# Minibinder variants against Leucine-rich repeat and calponin homology domain-containing protein 2-like

The target is Leucine-rich repeat and calponin homology domain-containing protein 2-like from Amniota, possibly a single domain of it.

Target sequence: LSRNRFTEIPSEVWLFAPLETLNLYHNCIKIIPEAIKNLQMLTYLNISRNLLSTLPKYLFDLPLKVLVLSNNKLVSIPEEIGKLKDLMELDISCNEIQVLPQQMGKLQSLRELNIRRNNLQALPDELGDLPLVKLDFSCNKVTEIPVCYRKLHHLQVIILDNNPLQVPPAQ

Starting binder: SDEERRRILRQRKLLLTNVAVTEARRGGDAEAIIEELERIGEEAPDDEEVRRAVEAAIEKVREFARNR

Predicted structure:
Amino acid sequence: LSRNRFTEIPSEVWLFAPLETLNLYHNCIKIIPEAIKNLQMLTYLNISRNLLSTLPKYLFDLPLKVLVLSNNKLVSIPEEIGKLKDLMELDISCNEIQVLPQQMGKLQSLRELNIRRNNLQALPDELGDLPLVKLDFSCNKVTEIPVCYRKLHHLQVIILDNNPLQVPPAQ
Amino acid sequence: SDEERRRILRQRKLLLTNVAVTEARRGGDAEAIIEELERIGEEAPDDEEVRRAVEAAIEKVREFARNR
Repeated sequence: LSRNRFTEIPSEVWLFAPLETLNLYHNCIKIIPEAIKNLQMLTYLNISRNLLSTLPKYLFDLPLKVLVLSNNKLVSIPEEIGKLKDLMELDISCNEIQVLPQQMGKLQSLRELNIRRNNLQALPDELGDLPLVKLDFSCNKVTEIPVCYRKLHHLQVIILDNNPLQVPPAQ
Repeated sequence: SDEERRRILRQRKLLLTNVAVTEARRGGDAEAIIEELERIGEEAPDDEEVRRAVEAAIEKVREFARNR
């Protein structure tokens, strides 16, 4: 179902309850319908390169392990994202996000976070509590890294370039 | 591998360097923070990226201390 001109997802998709993977990459989707709640086995969802401006609350009732929402028109992330206790990878890069909710600190399984190319001016302190292995916040407007990020002992990759940080020197 | 381990250690040094600057900006003990930054630099003496970051961080810490 990727790389099509769908403005709406074909209705037969919602009827296949055993579906574990849904890839809707590169379509014209503006709205995630409530019917997505029927996919109670869904662990991988890719809706990158679509036209999403909002995320519905019922999305966060799914057993998602991987959520890819890059290259949409998101301005914010609902606080309900903290309900995704099994989420291991989140990609919300290349959106228009200005602030991240503190409830992202509830993502107890999150290992990879990509927030590259947004409009962030600050990072939430609460990310310091996460088991992150990779953090990419490059190409934002972040001026400092929170002190509590000292706790990110599992971090193997940090991508911080193209931010107005005090250190390292701007490129 | 040894190269991957060195890369991971560099990333952590850059993280800690940035955290030190934040701590100084928020009123931390400038002398103690500079000592920590010097230790970070000494742990990677041949890493130009870490060295530049540490030198820039020390300058920022001193600037924050002067403006208190």

All structures and binding effects here are computed, not measured.

## The first helix, from target Gln156 to Glu144

Variant 1 is Ile8Gln + Gln11Phe + Val19Ala + Ala57Gly. The original binder residues touch target Gln156, Ile158, Val147, Arg150 and Val167, with Gln11 hydrogen-bonding to the Ile158 backbone. Predicted direction of binding: sharply downward. No reliable pose emerges. Losing that bond while shrinking two packing side chains may remove too much support.

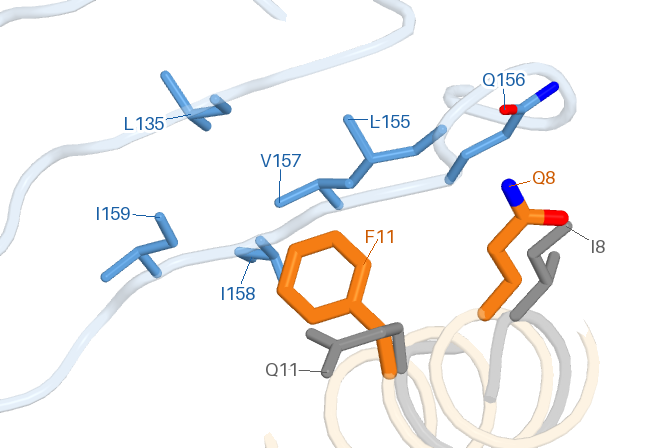
Gln11Phe and Ile8Gln overlaid on the earlier pose near target Gln156 and Ile158, with old side chains gray, new ones orange and target residues blue. Throughout, dashed lines are the polar contacts of just the one model drawn; the discussion ignores those that don't recur across predictions.

Variant 2 is Leu15Phe + Arg25Tyr. Leu15 rests on target Ile145, and Arg25 forms a salt bridge with target Glu144. With these mutations in place, the binder is predicted to underperform the starting design. The pose shifts: Phe15 adds target Tyr149, Ile158 and Leu160, while Tyr25 moves to target Pro168 and Pro169. The lost salt bridge may outweigh the added packing.

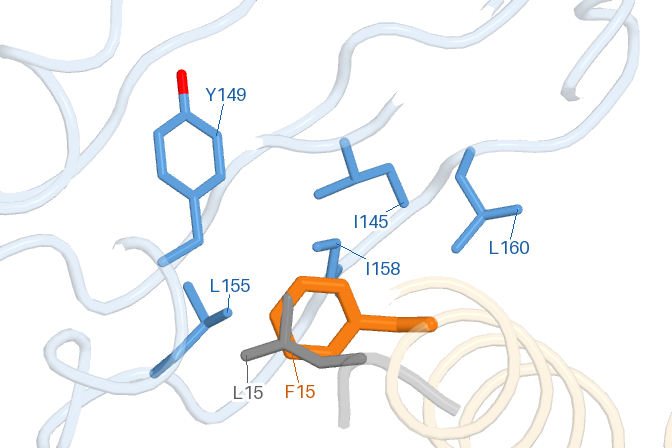
Leu15Phe among target Ile145, Tyr149 and Ile158.

Variant 3 is Thr17Ser + Asn18His + Val19Pro + Glu23Gln. Thr17 has no steady partner, Asn18 and Val19 cover target Ile145, Val147 and Arg150, and Glu23 pairs with that arginine. This binder is a much weaker predicted hit than the start. Its placement is uncertain, plausibly because proline disrupts the main binding helix.

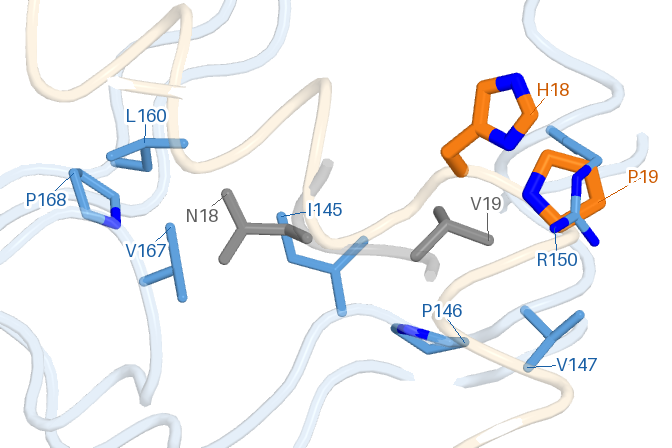
Asn18His and Val19Pro overlaid on the earlier pose near target Ile145 and Val147.

Variant 4 is Ile8His + Thr22Trp. Ile8 touches target Gln156, while Thr22 nestles against target Glu144, Ile145 and Val147, hydrogen-bonding to the Ile145 backbone. Computed effect on binding: steeply downward. No convincing complex forms. Tryptophan probably cannot fit where the small threonine reaches the backbone.

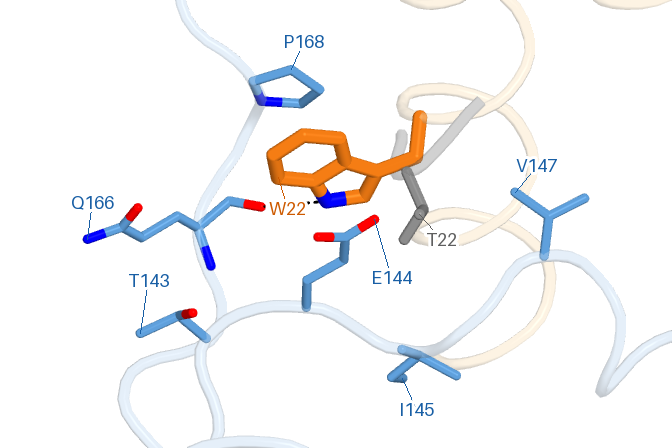
Thr22Trp beside target Glu144, Ile145 and Val147.

Variant 5 is Gln11Arg + Glu23Asp. Gln11 contacts target Gln156 and Ile158, and Glu23 pairs with target Arg150. With both in place, the binder is predicted to outperform the start, and the mutations carry forward. Arg11 lies along target Ile158 and Leu160 and forms a salt bridge with target Asp161. Asp23 keeps the Arg150 bridge and packs against it and target Val147. Charge pairs at both ends of this hydrophobic patch may more than repay the hydrogen bonds lost by binder Arg7 and Arg12.

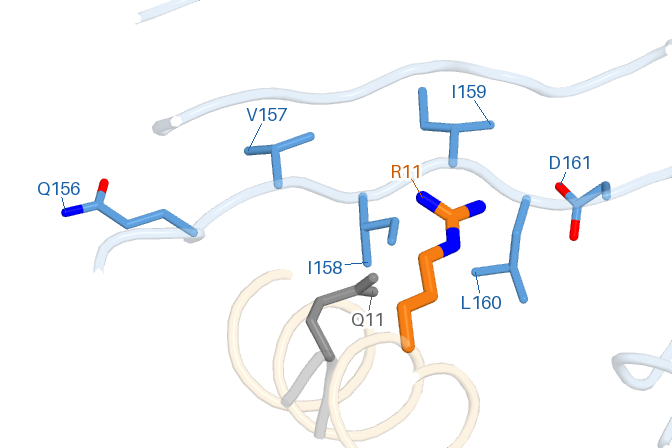
Gln11Arg beside target Ile158, Leu160 and Asp161.

## Around target Arg150 and the Gln166 loop

Variant 6 is Ile8Thr + Arg11Leu + Leu14Ile + Glu36Arg. Ile8 and Leu14 touch target Gln156 and Pro169, while Arg11 and Glu36 pair with target Asp161 and Arg150. This binder is a far weaker modelled hit than the best design so far. Leu11 loses its salt bridge, as does binder Asp23, and Arg36 puts positive charge beside target Arg150. Spoiled charge pairing is the likely cause.

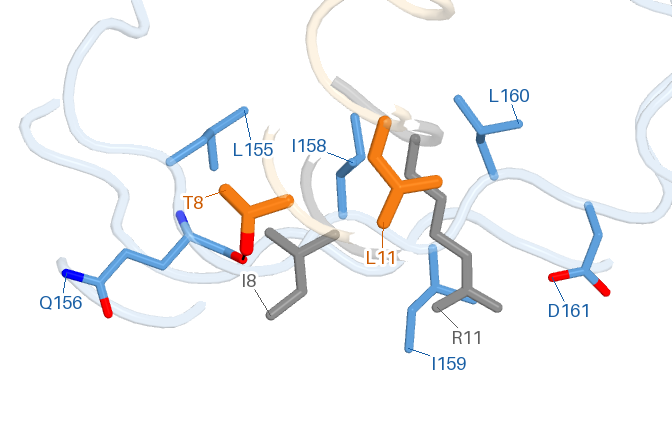
Arg11Leu and Ile8Thr near target Gln156, Ile158 and Asp161.

Variant 7 is Val21Ala + Glu49Pro. Val21 leans on target Gln166, and Glu49 hydrogen-bonds to the backbone of target Ala170. Expected direction of binding: downward. Ala21 only grazes target Val167, and Pro49 touches Ala170 without the bond. Either loss could loosen the hold on this loop.

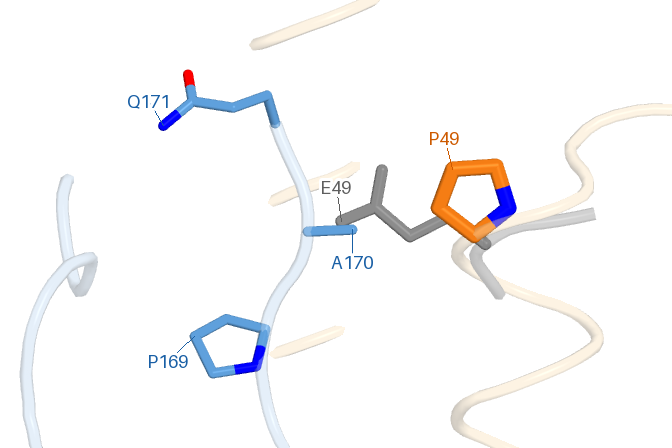
Glu49Pro beside target Pro169, Ala170 and Gln171.

Variant 8 is Leu14Lys + Thr17Val + Ala20Glu + Arg25Tyr. Leu14 meets target Pro169, Thr17 and Ala20 skim target Val167 and Arg150, and Arg25 pairs with target Glu144. With these changes, the binder is predicted to fall far short of the best design so far. Glu20 gains a bridge to Arg150, but binder Glu36 loses its own, and Tyr25 finds no steady partner. The new charge pair seems merely to replace an existing one while another disappears.

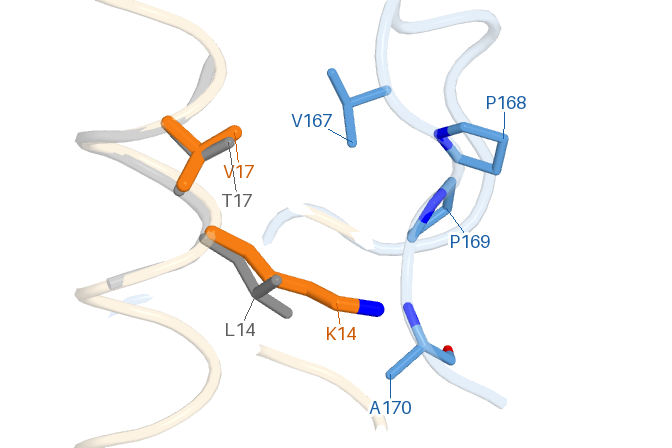
Leu14Lys and Thr17Val near target Val167 and Pro169.

## The hydrophobic patch around target Leu155 and Ile158

Variant 9 is Arg12Met + Lys13His. Arg12 hydrogen-bonds to the backbone of target Leu155, and Lys13 makes no lasting contact. This binder is a stronger predicted hit than the best design so far, and both mutations are kept. Met12 settles against target Leu155 and Ile158, while His13 stays off the interface. A flexible, nonpolar methionine probably suits this patch, although it is not tested alone.

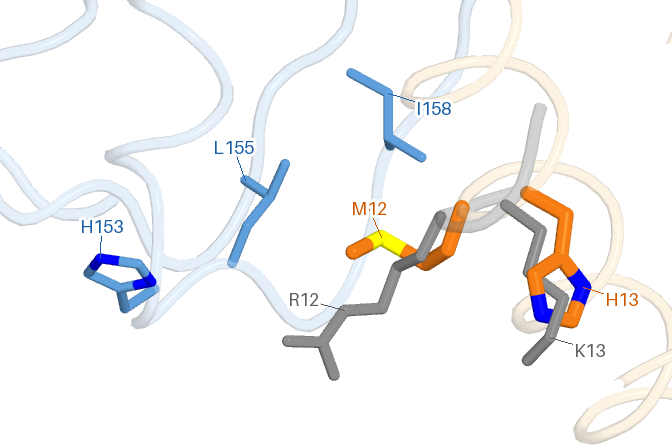
Arg12Met and Lys13His with target His153, Leu155 and Ile158.

Variant 10 is Leu15Phe + Thr17Ile + Val19Thr + Arg52Tyr. Leu15 touches target Ile145 and Ile158, and Val19 covers target Ile145, Val147 and Arg150. Thr17 and Arg52 meet target Val167 and Gln171. Predicted change in binding: essentially none, so the set is not kept. Phe15 adds target Tyr149 and Leu155, Thr19 trades Val147 packing for a hydrogen bond to Arg150, and Tyr52 moves to target Pro168. Gains and losses may cancel.

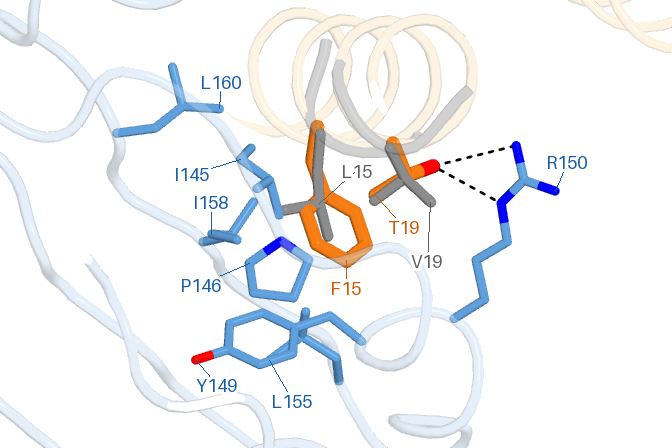
Leu15Phe and Val19Thr near target Ile145, Tyr149 and Arg150.

Variant 11 is Ile8Lys + Leu15Phe + Arg26Glu + Glu38Arg. Ile8 brushes target Gln156, Leu15 touches target Ile145 and Ile158, Arg26 pairs with target Glu144, and Glu38 has no steady partner. With these in place, the binder is predicted to outperform the best design so far, and all four carry forward. Lys8 meets target Val157, Phe15 again adds target Tyr149 and Leu155, and Arg38 remains unengaged. Fuller packing plausibly outweighs the repulsion between Glu26 and target Glu144.

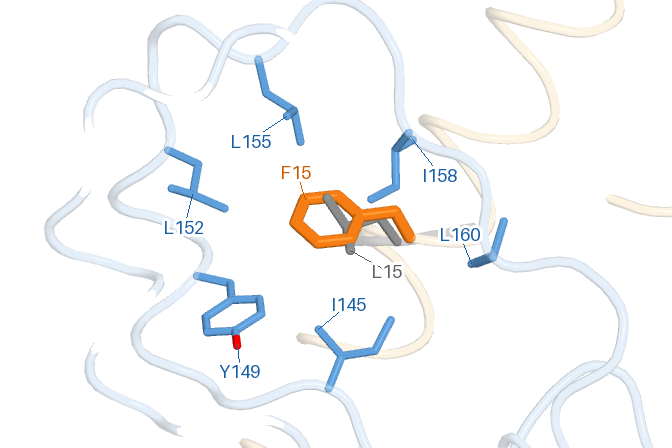
Leu15Phe among target Ile145, Tyr149, Leu155 and Ile158.

## The charged rim and the centre of the interface

Variant 12 is Asp23Ile + Arg25Lys + Glu26Ile + Glu49Phe. Asp23 and Arg25 pair with target Arg150 and Glu144, Glu26 sits near that glutamate, and Glu49 grazes target Pro168. This binder is a much weaker computed hit than the best design so far. No dependable pose is found. Removing the Asp23 charge and putting hydrophobic groups on a polar rim may both contribute.

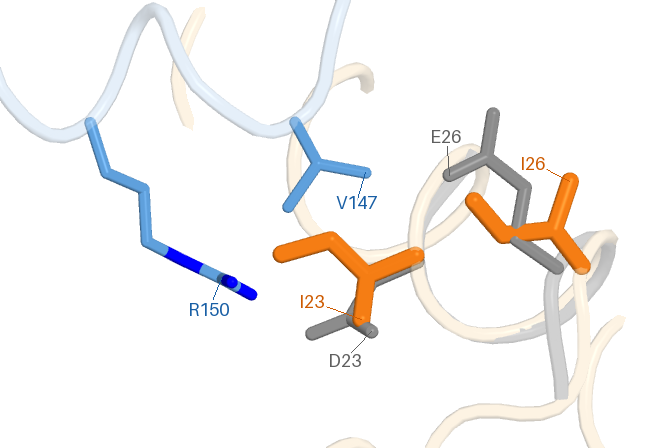
Glu26Ile and Asp23Ile overlaid on the earlier pose near target Val147 and Arg150.

Variant 13 is Asn18Val + Asp23Glu + Ala53Ile + Lys60Ile. Asn18 hydrogen-bonds to the backbone of target Gln166 and Val167, Ala53 and Lys60 rest on the same loop, and Asp23 pairs with target Arg150. Modelled direction of binding: sharply downward. Glu23 keeps the bridge, but Val18 bonds only through its own backbone, and both isoleucines scarcely reach the loop. A poorer fit to that loop is the likely cost.

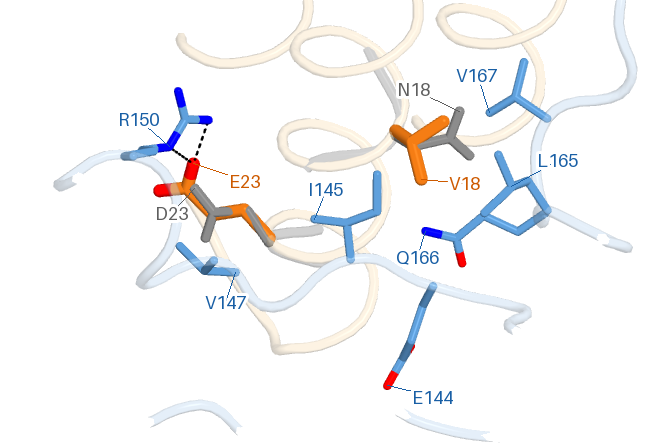
Asn18Val and Asp23Glu near target Arg150, Gln166 and Val167.

Variant 14 is Asn18Asp + Lys60Tyr. Both original residues engage target Gln166 and Val167. With this pair in place, the binder is expected to underperform the best design so far by a wide margin. The pose is unresolved. Aspartate lacks asparagine's hydrogen-bond donor and may bury a charge, though the tyrosine could also contribute.

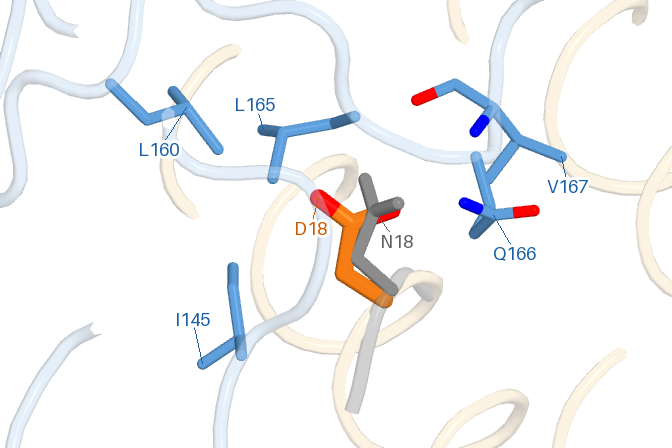
Asn18Asp overlaid on the earlier pose near target Leu165, Gln166 and Val167.

Variant 15 is Leu14Ile + Val19Thr. Leu14 lightly touches target Leu160 and Pro168, and Val19 covers target Ile145, Val147 and Arg150. This binder is a far weaker predicted hit than the best design so far. The pose shifts, leaving neither new residue a steady contact. Thr19 is tolerated alongside other mutations in variant 10, so Ile14 or the combination may be responsible; the contacts do not settle why.

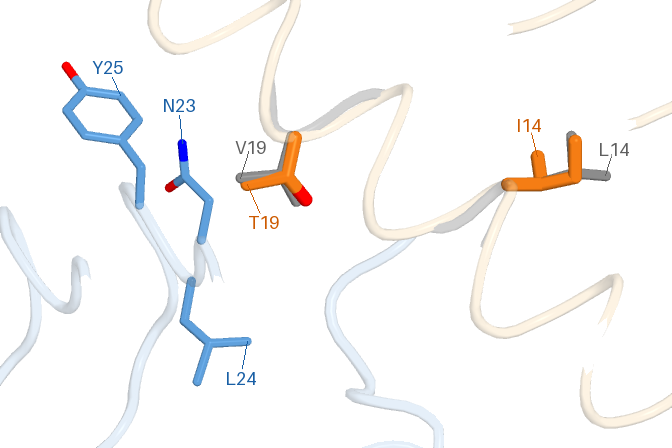
Val19Thr and Leu14Ile, with the old binder overlaid on the new pose, near target Asn23, Leu24 and Tyr25.

## The third helix and target Val167 to Gln171

Variant 16 is Met12Tyr + Ala57Pro. Met12 lies against target Leu155, Gln156 and Ile158, and Ala57 against target Val167. Predicted direction of binding: downward. Tyr12 retains only Ile158. Pro57 still meets Val167, but binder Ala53 loses its loop contacts. The rigid ring may fit less well, and proline may distort the third helix.

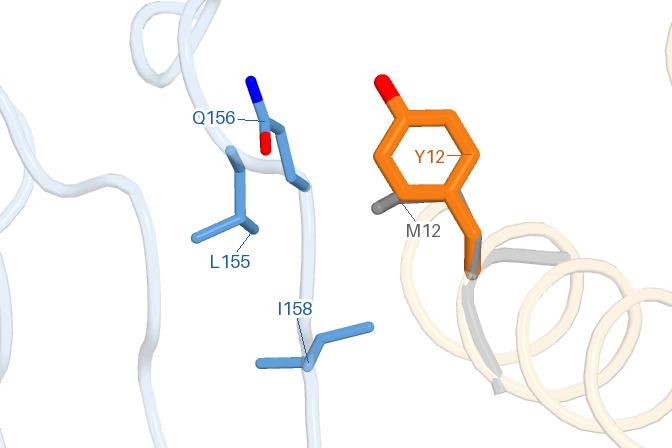
Met12Tyr beside target Leu155, Gln156 and Ile158.

Variant 17 is Glu49Asp + Ala53Glu. Glu49 skims target Pro168, and Ala53 rests on target Val167 and Pro168. With both in place, the binder is predicted to roughly match the best design so far, and neither is kept. Asp49 hydrogen-bonds to target Gln171, and Glu53 to the backbone of target Ala170. Loop contacts lost by binder Asn18, Ala56 and Ala57 may offset these gains.

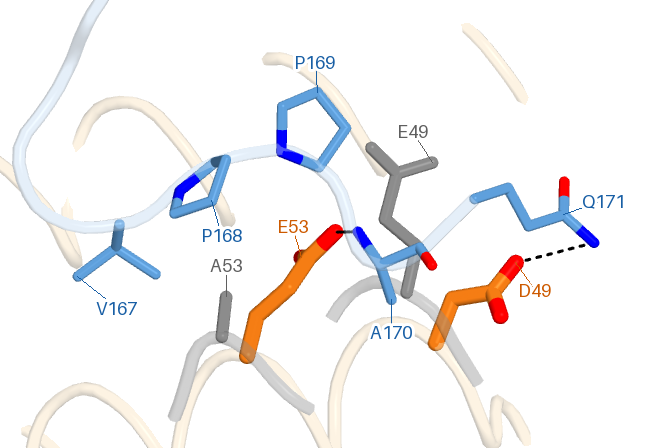
Ala53Glu and Glu49Asp near target Pro169, Ala170 and Gln171.

## The whole interface

The overall best is variant 11, predicted to bind far better than the start. It carries Ile8Lys + Gln11Arg + Arg12Met + Lys13His + Leu15Phe + Glu23Asp + Arg26Glu + Glu38Arg.

Final binder: SDEERRRKLRRMHLFLTNVAVTDAREGGDAEAIIEELRRIGEEAPDDEEVRRAVEAAIEKVREFARNR

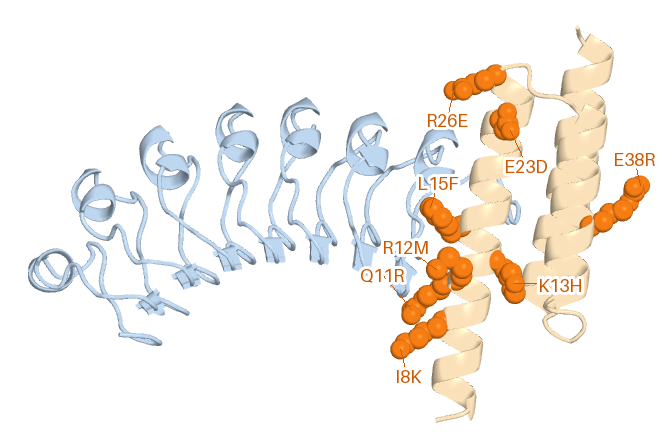
The final complex, with the target pale blue, the binder pale orange and side chains that differ from the start as orange spheres.

The predictions favor a first helix with a nonpolar centre: flexible Met12, aromatic Phe15 and compact Val19 over target Ile145, Val147, Tyr149, Leu155 and Ile158. Beside these, they favor small polar side chains, Asn18 and Thr22, that hydrogen-bond to the target's backbone. Complementary charges ring this centre, with binder Arg11 facing target Asp161, binder Asp23 and Glu36 facing target Arg150, and binder Arg25 facing target Glu144. Binder Val21, Lys60 and the small Ala53, Ala56 and Ala57 cradle the target loop from Gln166 to Pro169.

Because mutations always come in groups, individual preferences remain inferences. The predictions disfavor proline within the contacting helices, bulk at binder position 22, replacing Asn18 or Leu14, positive charge beside target Arg150, and giving up the salt bridges at binder positions 11, 23, 25 and 36.